Biochemist: The target is the SH2 domain of mouse SH3 domain-binding protein 2.

Its sequence is: VFVNTTESCEVERLFKATDPRGEPQDGLYCIRNSSTKSGKVLVVWDESSNKVRNYRIFEKDSKFYLEGEVLFASVGSMVEHYHTHVLPSHQSLLLRHPY

The starting antibody Fv is: VH: QITLKESGPTLVKPTQTLTLTCTFSGFSIATGYVDVSWIRQPPGKALEWLASILEDDRKRNNPSLKSRLTVTKDTSKNQVVLTMTNMDPVDTATYYCARNLGLFEDNKAFAVWGQGTLVTVSS VL: DIQMTQSPSSLSTSVGDRVTITCRASQGIDDALAWYQQKPGKAPKLLIYAASILHSGVASRFSGSGSGTDFTFTISSLQPEDVATYFCQQGSSYPLTFGQGTKLEIK

Computed backbone of the complex, before any changes:
Amino acid sequence: VFVNTTESCEVERLFKATDPRGEPQDGLYCIRNSSTKSGKVLVVWDESSNKVRNYRIFEKDSKFYLEGEVLFASVGSMVEHYHTHVLPSHQSLLLRHPY
Amino acid sequence: QITLKESGPTLVKPTQTLTLTCTFSGFSIATGYVDVSWIRQPPGKALEWLASILEDDRKRNNPSLKSRLTVTKDTSKNQVVLTMTNMDPVDTATYYCARNLGLFEDNKAFAVWGQGTLVTVSS
Amino acid sequence: DIQMTQSPSSLSTSVGDRVTITCRASQGIDDALAWYQQKPGKAPKLLIYAASILHSGVASRFSGSGSGTDFTFTISSLQPEDVATYFCQQGSSYPLTFGQGTKLEIK
Repeated sequence: VFVNTTESCEVERLFKATDPRGEPQDGLYCIRNSSTKSGKVLVVWDESSNKVRNYRIFEKDSKFYLEGEVLFASVGSMVEHYHTHVLPSHQSLLLRHPY
Repeated sequence: QITLKESGPTLVKPTQTLTLTCTFSGFSIATGYVDVSWIRQPPGKALEWLASILEDDRKRNNPSLKSRLTVTKDTSKNQVVLTMTNMDPVDTATYYCARNLGLFEDNKAFAVWGQGTLVTVSS
Repeated sequence: DIQMTQSPSSLSTSVGDRVTITCRASQGIDDALAWYQQKPGKAPKLLIYAASILHSGVASRFSGSGSGTDFTFTISSLQPEDVATYFCQQGSSYPLTFGQGTKLEIK
């Protein structure tokens, strides 16, 4: 699920290429390196807004999180959690389909 | 419930240094990871972003004021502190601290604000 | 620096009316645009971020749209408690910048 680019626009292009009409499935996701920091970014297709969402993955003291109140031991467990829980600051977006 | 409260002097004289403190309640800045910003609003005028201290402790200052501004964290007191040197009557404003919505890599918004403190700069 | 220009600067309308406020960025900011409500003597309250995402606890009559440089904020049916100043803010690049605000009043 990792995509070797730091560019949001490149991931958006790759996501759109998964569908002949350029309409990726809602919740299609990957992980990439950050363009401005040494960390990782969780990229998710938000169909309601017709664009990618670039969630910053924070890491401190060997824990990972998107929002500071819910901590995970690994990026893998964080991803598993958001398959069944709505992503922070969104009404309905889940991780549905790994790229 | 996260709340922020600004504290400091309400009256300073021209040329003095202003020190304002933002105290967090309901959230630990030592263990939580948030960007904190200072924003001011002169009476009847637009909001102006002053400075931020980022989750990874990097600092950003408004270029128009950068030599005058210092922002620091005091994690033992759960506080963020703004220091602004050489105050002038044009700096009279309500000063707010705010927690950035740091969720997205490419989007900054101010999700939680303190109540604000009016600082008047006059002789 | 990215300048944010709002229009109109003030607006007077009736309860139940649809309200539209626009915000224009001097450079492209993708969807890095937030909308705030500020009542006299109070701190701003975040309503919308990422141009169109409604912040938690905000009434559904508020909405936003746009991308790039042109953004729209809408109140679908104005309520008496919506009397306030509204302003946009770009969150794309430092320095973070705000629009001058739109004062909304009821006739």

All structures and binding outcomes discussed here are computed predictions, not measurements.

Numbering runs sequentially along each chain, with H: and L: marking the antibody's heavy and light chains and no prefix on target residues. What does H:Asn100Glu do?

Structural biologist: H:Asn100, in CDR-H3, has no stable contact with the target. Predicted binding is stronger with glutamate, so this mutant becomes the incumbent, the design that further mutations build on. H:Glu100 makes no lasting contact either, but H:Asp35 gains a salt bridge with Arg56, and H:Arg58 a hydrogen bond to the Thr36 backbone. The benefit may be indirect, with the added negative charge suiting a basic surface.

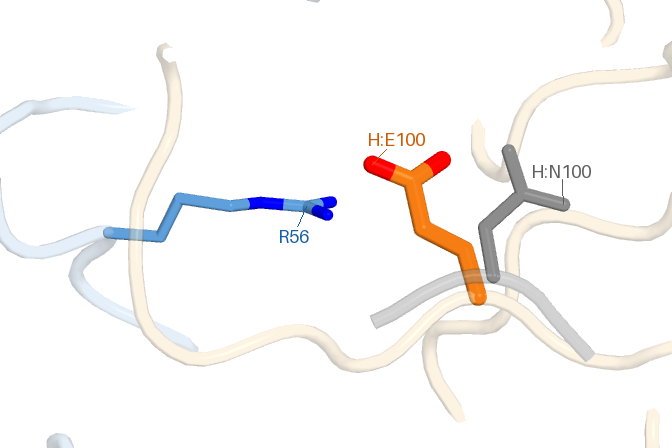
H:Asn100Glu near Arg56, with the old binder overlaid on the new pose, the old side chain gray, the new one orange and the target blue. In every panel, a dashed line is a polar contact in that particular model; the text counts only contacts that most of the models share.

Biochemist: What about reversing a charge with H:Arg58Glu?

Structural biologist: Besides that bond to Thr36, this CDR-H2 arginine rests against Lys37. Predicted affinity is about the same, and the incumbent stays. Glutamate keeps neither contact, so either they contribute little or removing a positive charge near Lys37 offsets their loss.

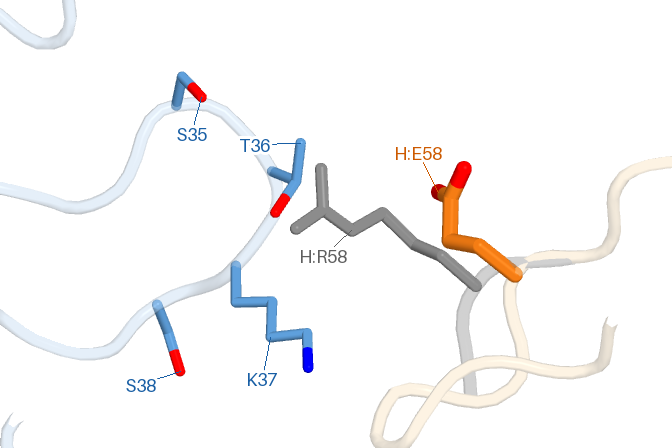
H:Arg58Glu beside Ser35, Thr36, Lys37 and Ser38.

Biochemist: And H:Gly102Phe?

Structural biologist: H:Gly102 in CDR-H3 only grazes Arg56 and Phe58. The modelled interface deteriorates sharply. The new ring lies against both, but the H:Asp35 salt bridge to Arg56 and the H:Arg58 bond to Thr36 disappear. Making room for it probably displaces neighboring loops.

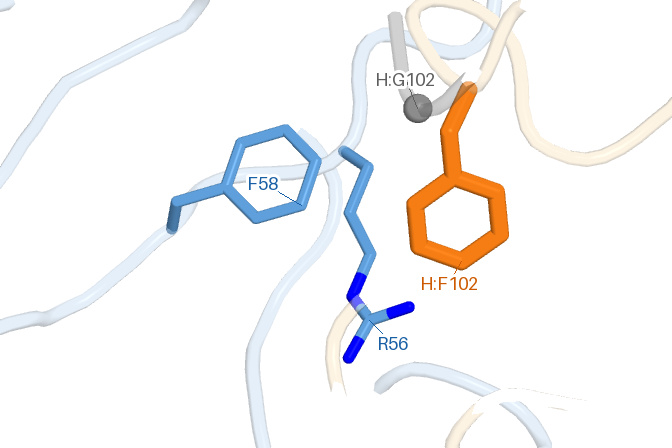
H:Gly102Phe with Arg56 and Phe58.

Biochemist: How does H:Tyr33Pro fare?

Structural biologist: This CDR-H1 tyrosine sits against Phe58 and hydrogen-bonds to the Glu59 backbone. Predicted binding is essentially unchanged, so the mutant is not kept. Proline gives up the bond while still touching Phe58, which suggests the bond is dispensable.

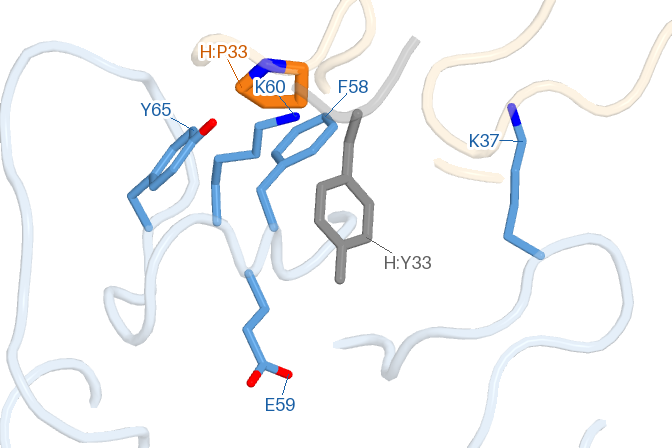
H:Tyr33Pro near Phe58, Glu59, Lys60 and Tyr65.

Biochemist: And a larger ring there, H:Tyr33Trp?

Structural biologist: Compared with tyrosine and its contacts to Phe58 and Glu59, predicted affinity again holds level, and the incumbent remains. Tryptophan leans on Phe58 and hydrogen-bonds to Tyr65. Quite different rings seem able to serve here.

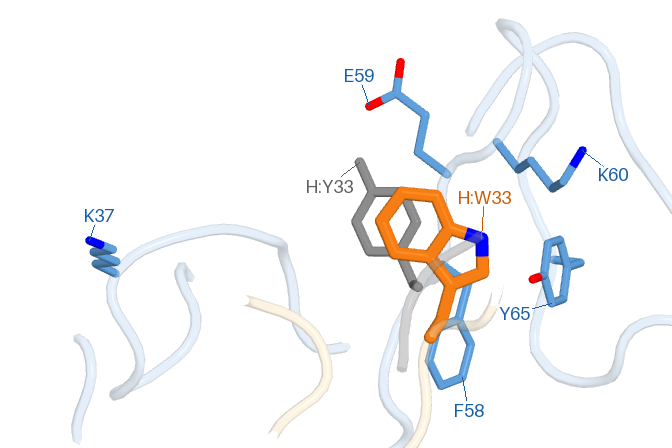
H:Tyr33Trp near Phe58, Glu59, Lys60 and Tyr65.

Biochemist: What happens with H:Lys108Asn?

Structural biologist: The lysine, in CDR-H3, has no consistent partner on the target. The modelled interface improves, making this the incumbent. H:Asn108 hydrogen-bonds to Lys37, although H:Glu105 loses a bond to Ser35. A neutral amide that can accept a hydrogen bond is plausibly a better neighbor for Lys37 than another positive charge.

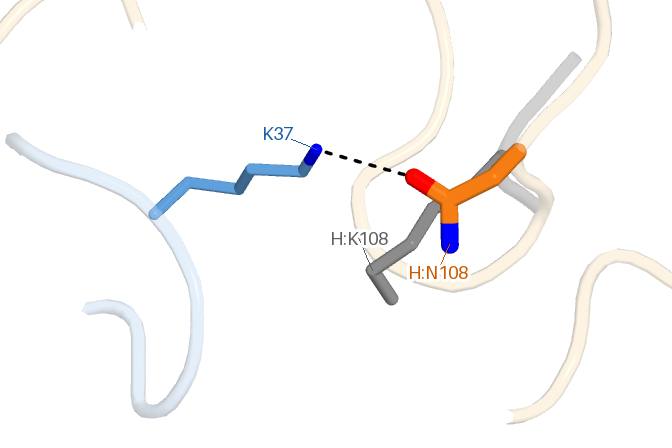
H:Lys108Asn beside Lys37.

Biochemist: What about H:Gly102Ala together with H:Phe104Ser?

Structural biologist: The glycine brushes Arg56 and Phe58, while H:Phe104, also in CDR-H3, presses against Arg53 and Tyr55. Predicted binding is far weaker. The antibody cannot be placed reliably, so there are no new contacts to interpret. Crowding from the methyl group, loss of the ring, or both could be responsible.

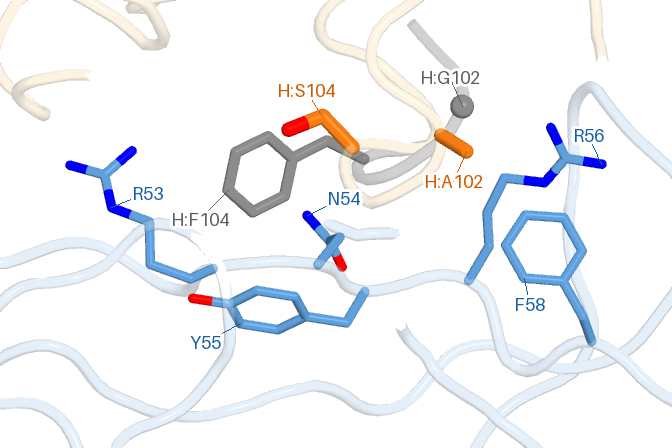
H:Gly102Ala and H:Phe104Ser with Arg53, Tyr55, Arg56 and Phe58.

Biochemist: And H:Phe104Asn alone?

Structural biologist: This removes the ring from Arg53 and Tyr55 while keeping the glycine. Predicted affinity falls steeply, and the pose is again uncertain. A small amide probably cannot replace the broad aromatic surface that phenylalanine offers to arginine and tyrosine.

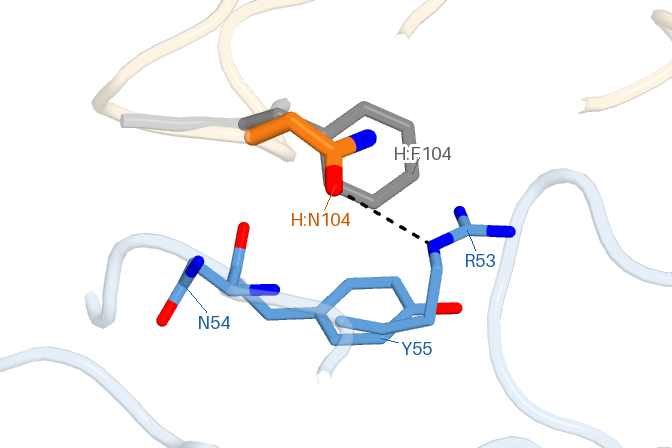
H:Phe104Asn with Arg53, Asn54 and Tyr55.

Biochemist: What does an acid do there, in H:Phe104Asp?

Structural biologist: The same contacts with Arg53 and Tyr55 are at stake, and the modelled interface deteriorates badly. The pose shifts: aspartate forms a salt bridge with Arg32, touches Val41 and pairs backbones with Asn54, all roles that H:Glu105 held. H:Gly102 gains backbone bonds with Arg56 and Glu67, while H:Leu103 leaves Pro88 and CDR-H2 loses contacts with Lys37 and Ser38. The loop appears to slip by one residue, and the new bonds apparently fail to repay the lost packing.

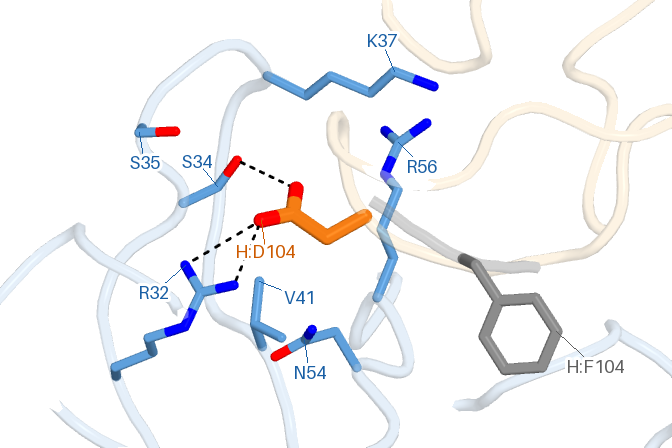
H:Phe104Asp with Arg32, Val41, Asn54 and Arg56.

Biochemist: How about H:Asp106Leu?

Structural biologist: This CDR-H3 aspartate lies against Asn54 and hydrogen-bonds to it. With leucine, predicted binding is weaker. The new side chain only skims Ser8, Thr36 and Asn54, though H:Glu105 regains its bond to Ser35. The likely cost is the hydrogen bond to Asn54, which a hydrocarbon side chain cannot make.

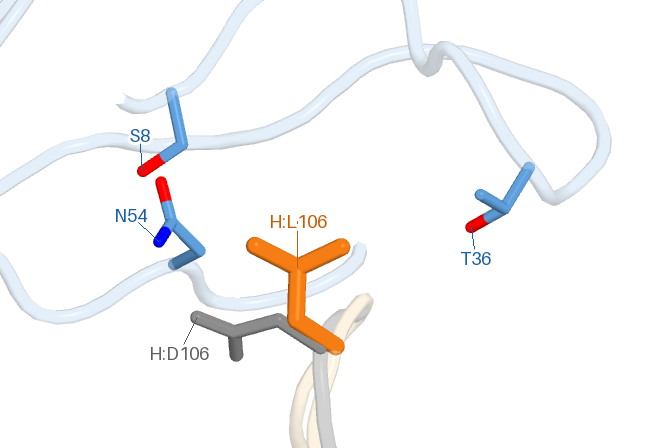
H:Asp106Leu near Ser8, Thr36 and Asn54.

Biochemist: And H:Asp106Ala with L:Ile53Thr?

Structural biologist: The aspartate holds Asn54, while L:Ile53 in CDR-L2 lightly touches Arg53 and Ser89. Predicted affinity falls a long way. Alanine has no stable contact, and threonine just reaches Arg53. H:Leu103 gains contact with Leu66, but L:Asp31 loses its salt bridge to Arg53 and H:Arg58 lets go of Lys37. These lost polar contacts probably matter, though the blame cannot be divided between the mutations.

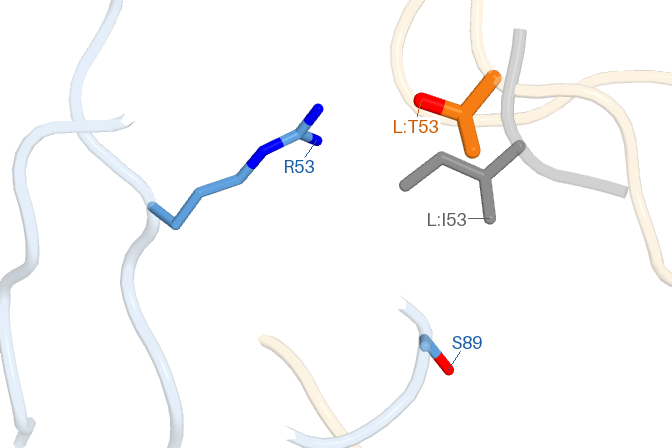
L:Ile53Thr with Arg53 and Ser89.

Biochemist: What does H:Leu54Tyr do?

Structural biologist: H:Leu54 in CDR-H2 makes glancing contact with Thr36 and Lys37. The modelled interface is neither better nor worse, so leucine stays. Tyrosine settles against Lys37 as H:Arg58 loses its packing and backbone bond there, which looks like an even trade.

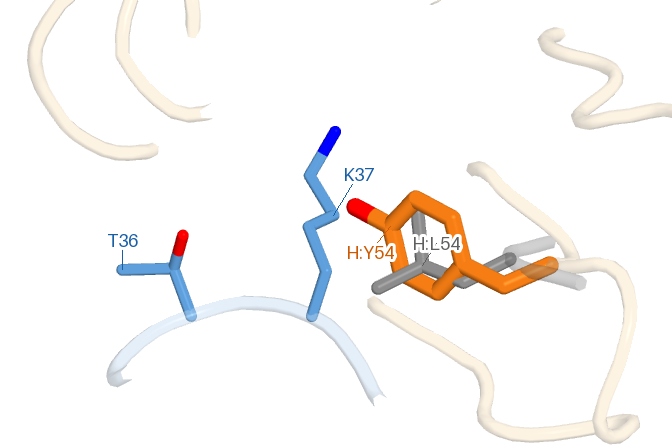
H:Leu54Tyr beside Thr36 and Lys37.

Biochemist: What about H:Gly32Asn combined with H:Tyr33Pro?

Structural biologist: In the incumbent's CDR-H1, the glycine grazes Lys60 and Tyr65, and the tyrosine lies along Phe58, Glu59 and Lys60, bonding to the Glu59 backbone. Predicted affinity rises, and both mutations are carried forward. H:Asn32 rests on Lys60 and hydrogen-bonds to it, while H:Pro33 keeps the Phe58 contact. Proline alone makes no difference in an earlier background, which points toward the asparagine, but the two may cooperate, with proline shaping the loop.

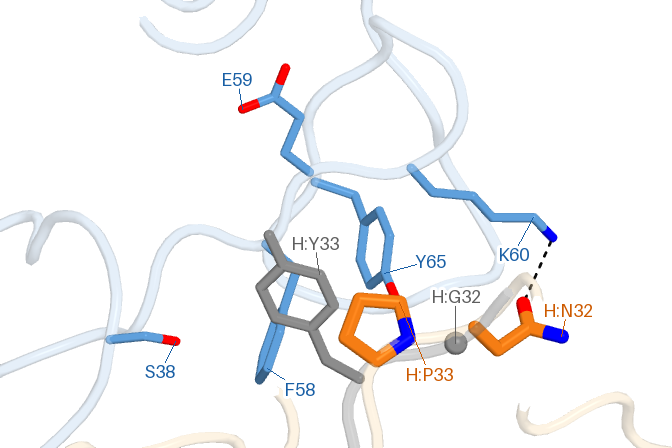
H:Gly32Asn and H:Tyr33Pro with Phe58, Glu59, Lys60 and Tyr65.

Biochemist: And from there, H:Pro33Met?

Structural biologist: Proline's contact is with Phe58. The mutant's predicted binding is weaker, even though methionine touches both Phe58 and Glu59. The contacts do not explain this. Perhaps a flexible chain supports the loop less well than a ring does.

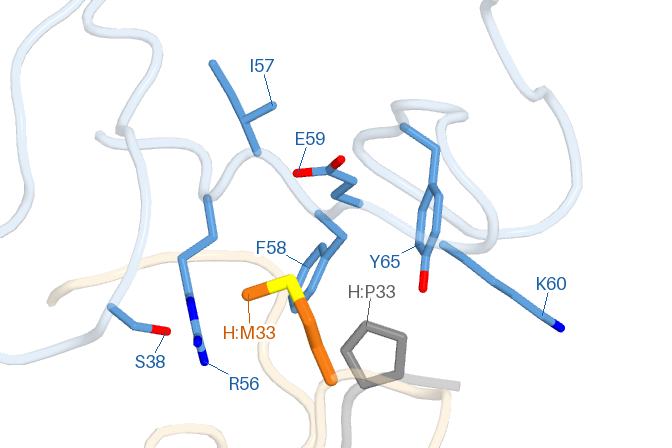
H:Pro33Met near Arg56, Phe58, Glu59 and Lys60.

Biochemist: How does H:Thr31Val compare?

Structural biologist: This CDR-H1 threonine only just reaches Lys60. Predicted affinity hardly moves, and the incumbent stands. The similarly sized valine makes the same marginal contact, so the hydroxyl seems to add little.

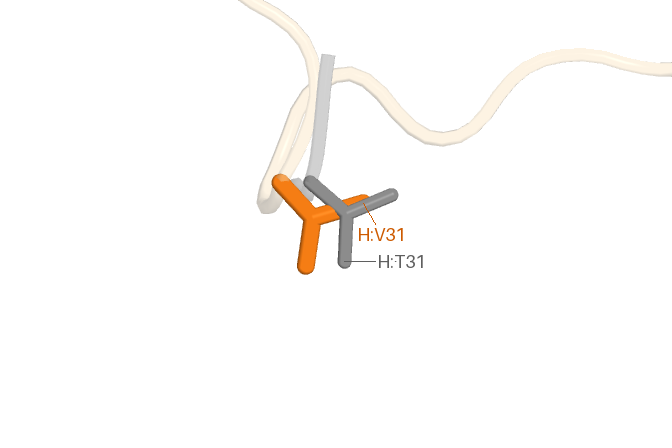
H:Thr31Val, with no target residue near enough to be drawn.

Biochemist: And H:Thr31Ile with H:Asp106Ser?

Structural biologist: The threonine skims Lys60, and the aspartate bonds to Asn54. Here the modelled interface deteriorates greatly. Isoleucine still skims Lys60, but serine finds no lasting partner. H:Arg58 and H:Arg60 lose their bonds to the backbones of Lys37 and Thr36, and L:Ile53 leaves Ser89, although H:Glu105 gains contacts with Ser34 and Ser35. The serine is the likelier cause, since every mutant lacking H:Asp106 fares worse, but neither mutation appears alone.

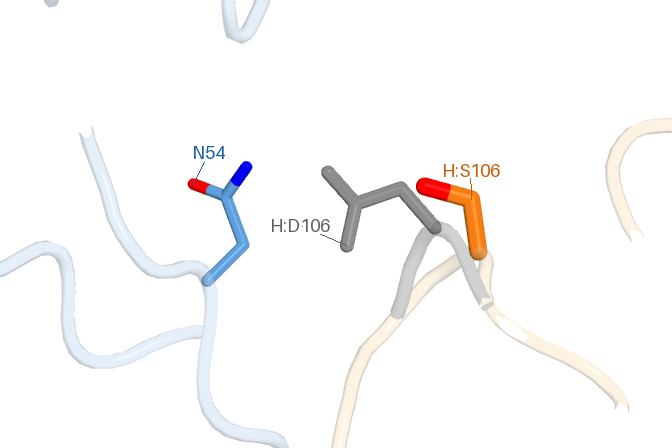
H:Asp106Ser beside Asn54.

Biochemist: Which design comes out best overall?

Structural biologist: The incumbent carrying H:Gly32Asn, H:Tyr33Pro, H:Asn100Glu and H:Lys108Asn. Its predicted binding is far stronger than the starting design's, and its interface is modelled with confidence.

Its sequence is: VH: QITLKESGPTLVKPTQTLTLTCTFSGFSIATNPVDVSWIRQPPGKALEWLASILEDDRKRNNPSLKSRLTVTKDTSKNQVVLTMTNMDPVDTATYYCARELGLFEDNNAFAVWGQGTLVTVSS VL: DIQMTQSPSSLSTSVGDRVTITCRASQGIDDALAWYQQKPGKAPKLLIYAASILHSGVASRFSGSGSGTDFTFTISSLQPEDVATYFCQQGSSYPLTFGQGTKLEIK

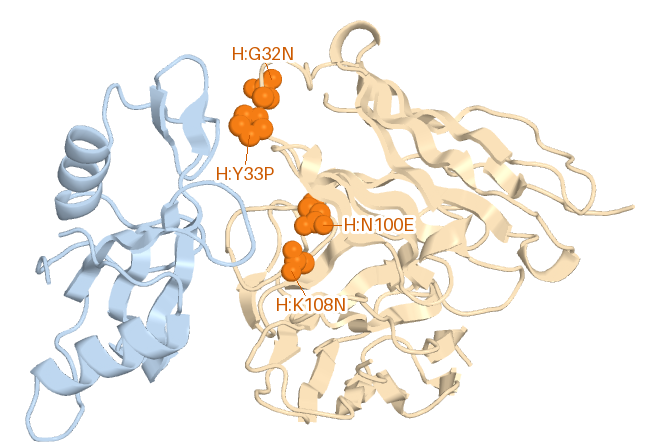
The whole final complex, with the target pale blue, the binder pale orange and the side chains that differ from the start as orange spheres.

Biochemist: So what does this target want from a binder?

Structural biologist: The predictions favor a CDR-H3 that runs along the target strand from Arg53 to Arg56, pairing backbones through H:Leu103 and H:Glu105. They favor a compact glycine at H:102, a hydrophobic leucine at H:103 against Tyr55 and Pro88, and an aromatic ring at H:104 against Arg53 and Tyr55. H:Glu105 supplies an acid for Arg32, and H:Asp106 a hydrogen bond for Asn54. The case for H:Leu103 and H:Glu105 rests on modelled contacts alone, since neither is mutated.

Around that core, the predictions favor acidic and neutral polar groups facing the target's positive charges. In the final model, Lys37 forms salt bridges with H:Asp35 and H:Glu100 and hydrogen bonds with H:Asn108 and L:Tyr94. H:Asp35 also pairs with Arg56, and L:Asp31 with Lys51 and Arg53. H:Asn32 meets Lys60, beside a ring at H:33 that rests on Phe58.

Positions H:31, H:54 and H:58 tolerate the single mutations tried. The predictions argue against bulk at H:102, small polar or acidic residues at H:104, giving up the aspartate at H:106, methionine at H:33 and lysine at H:108.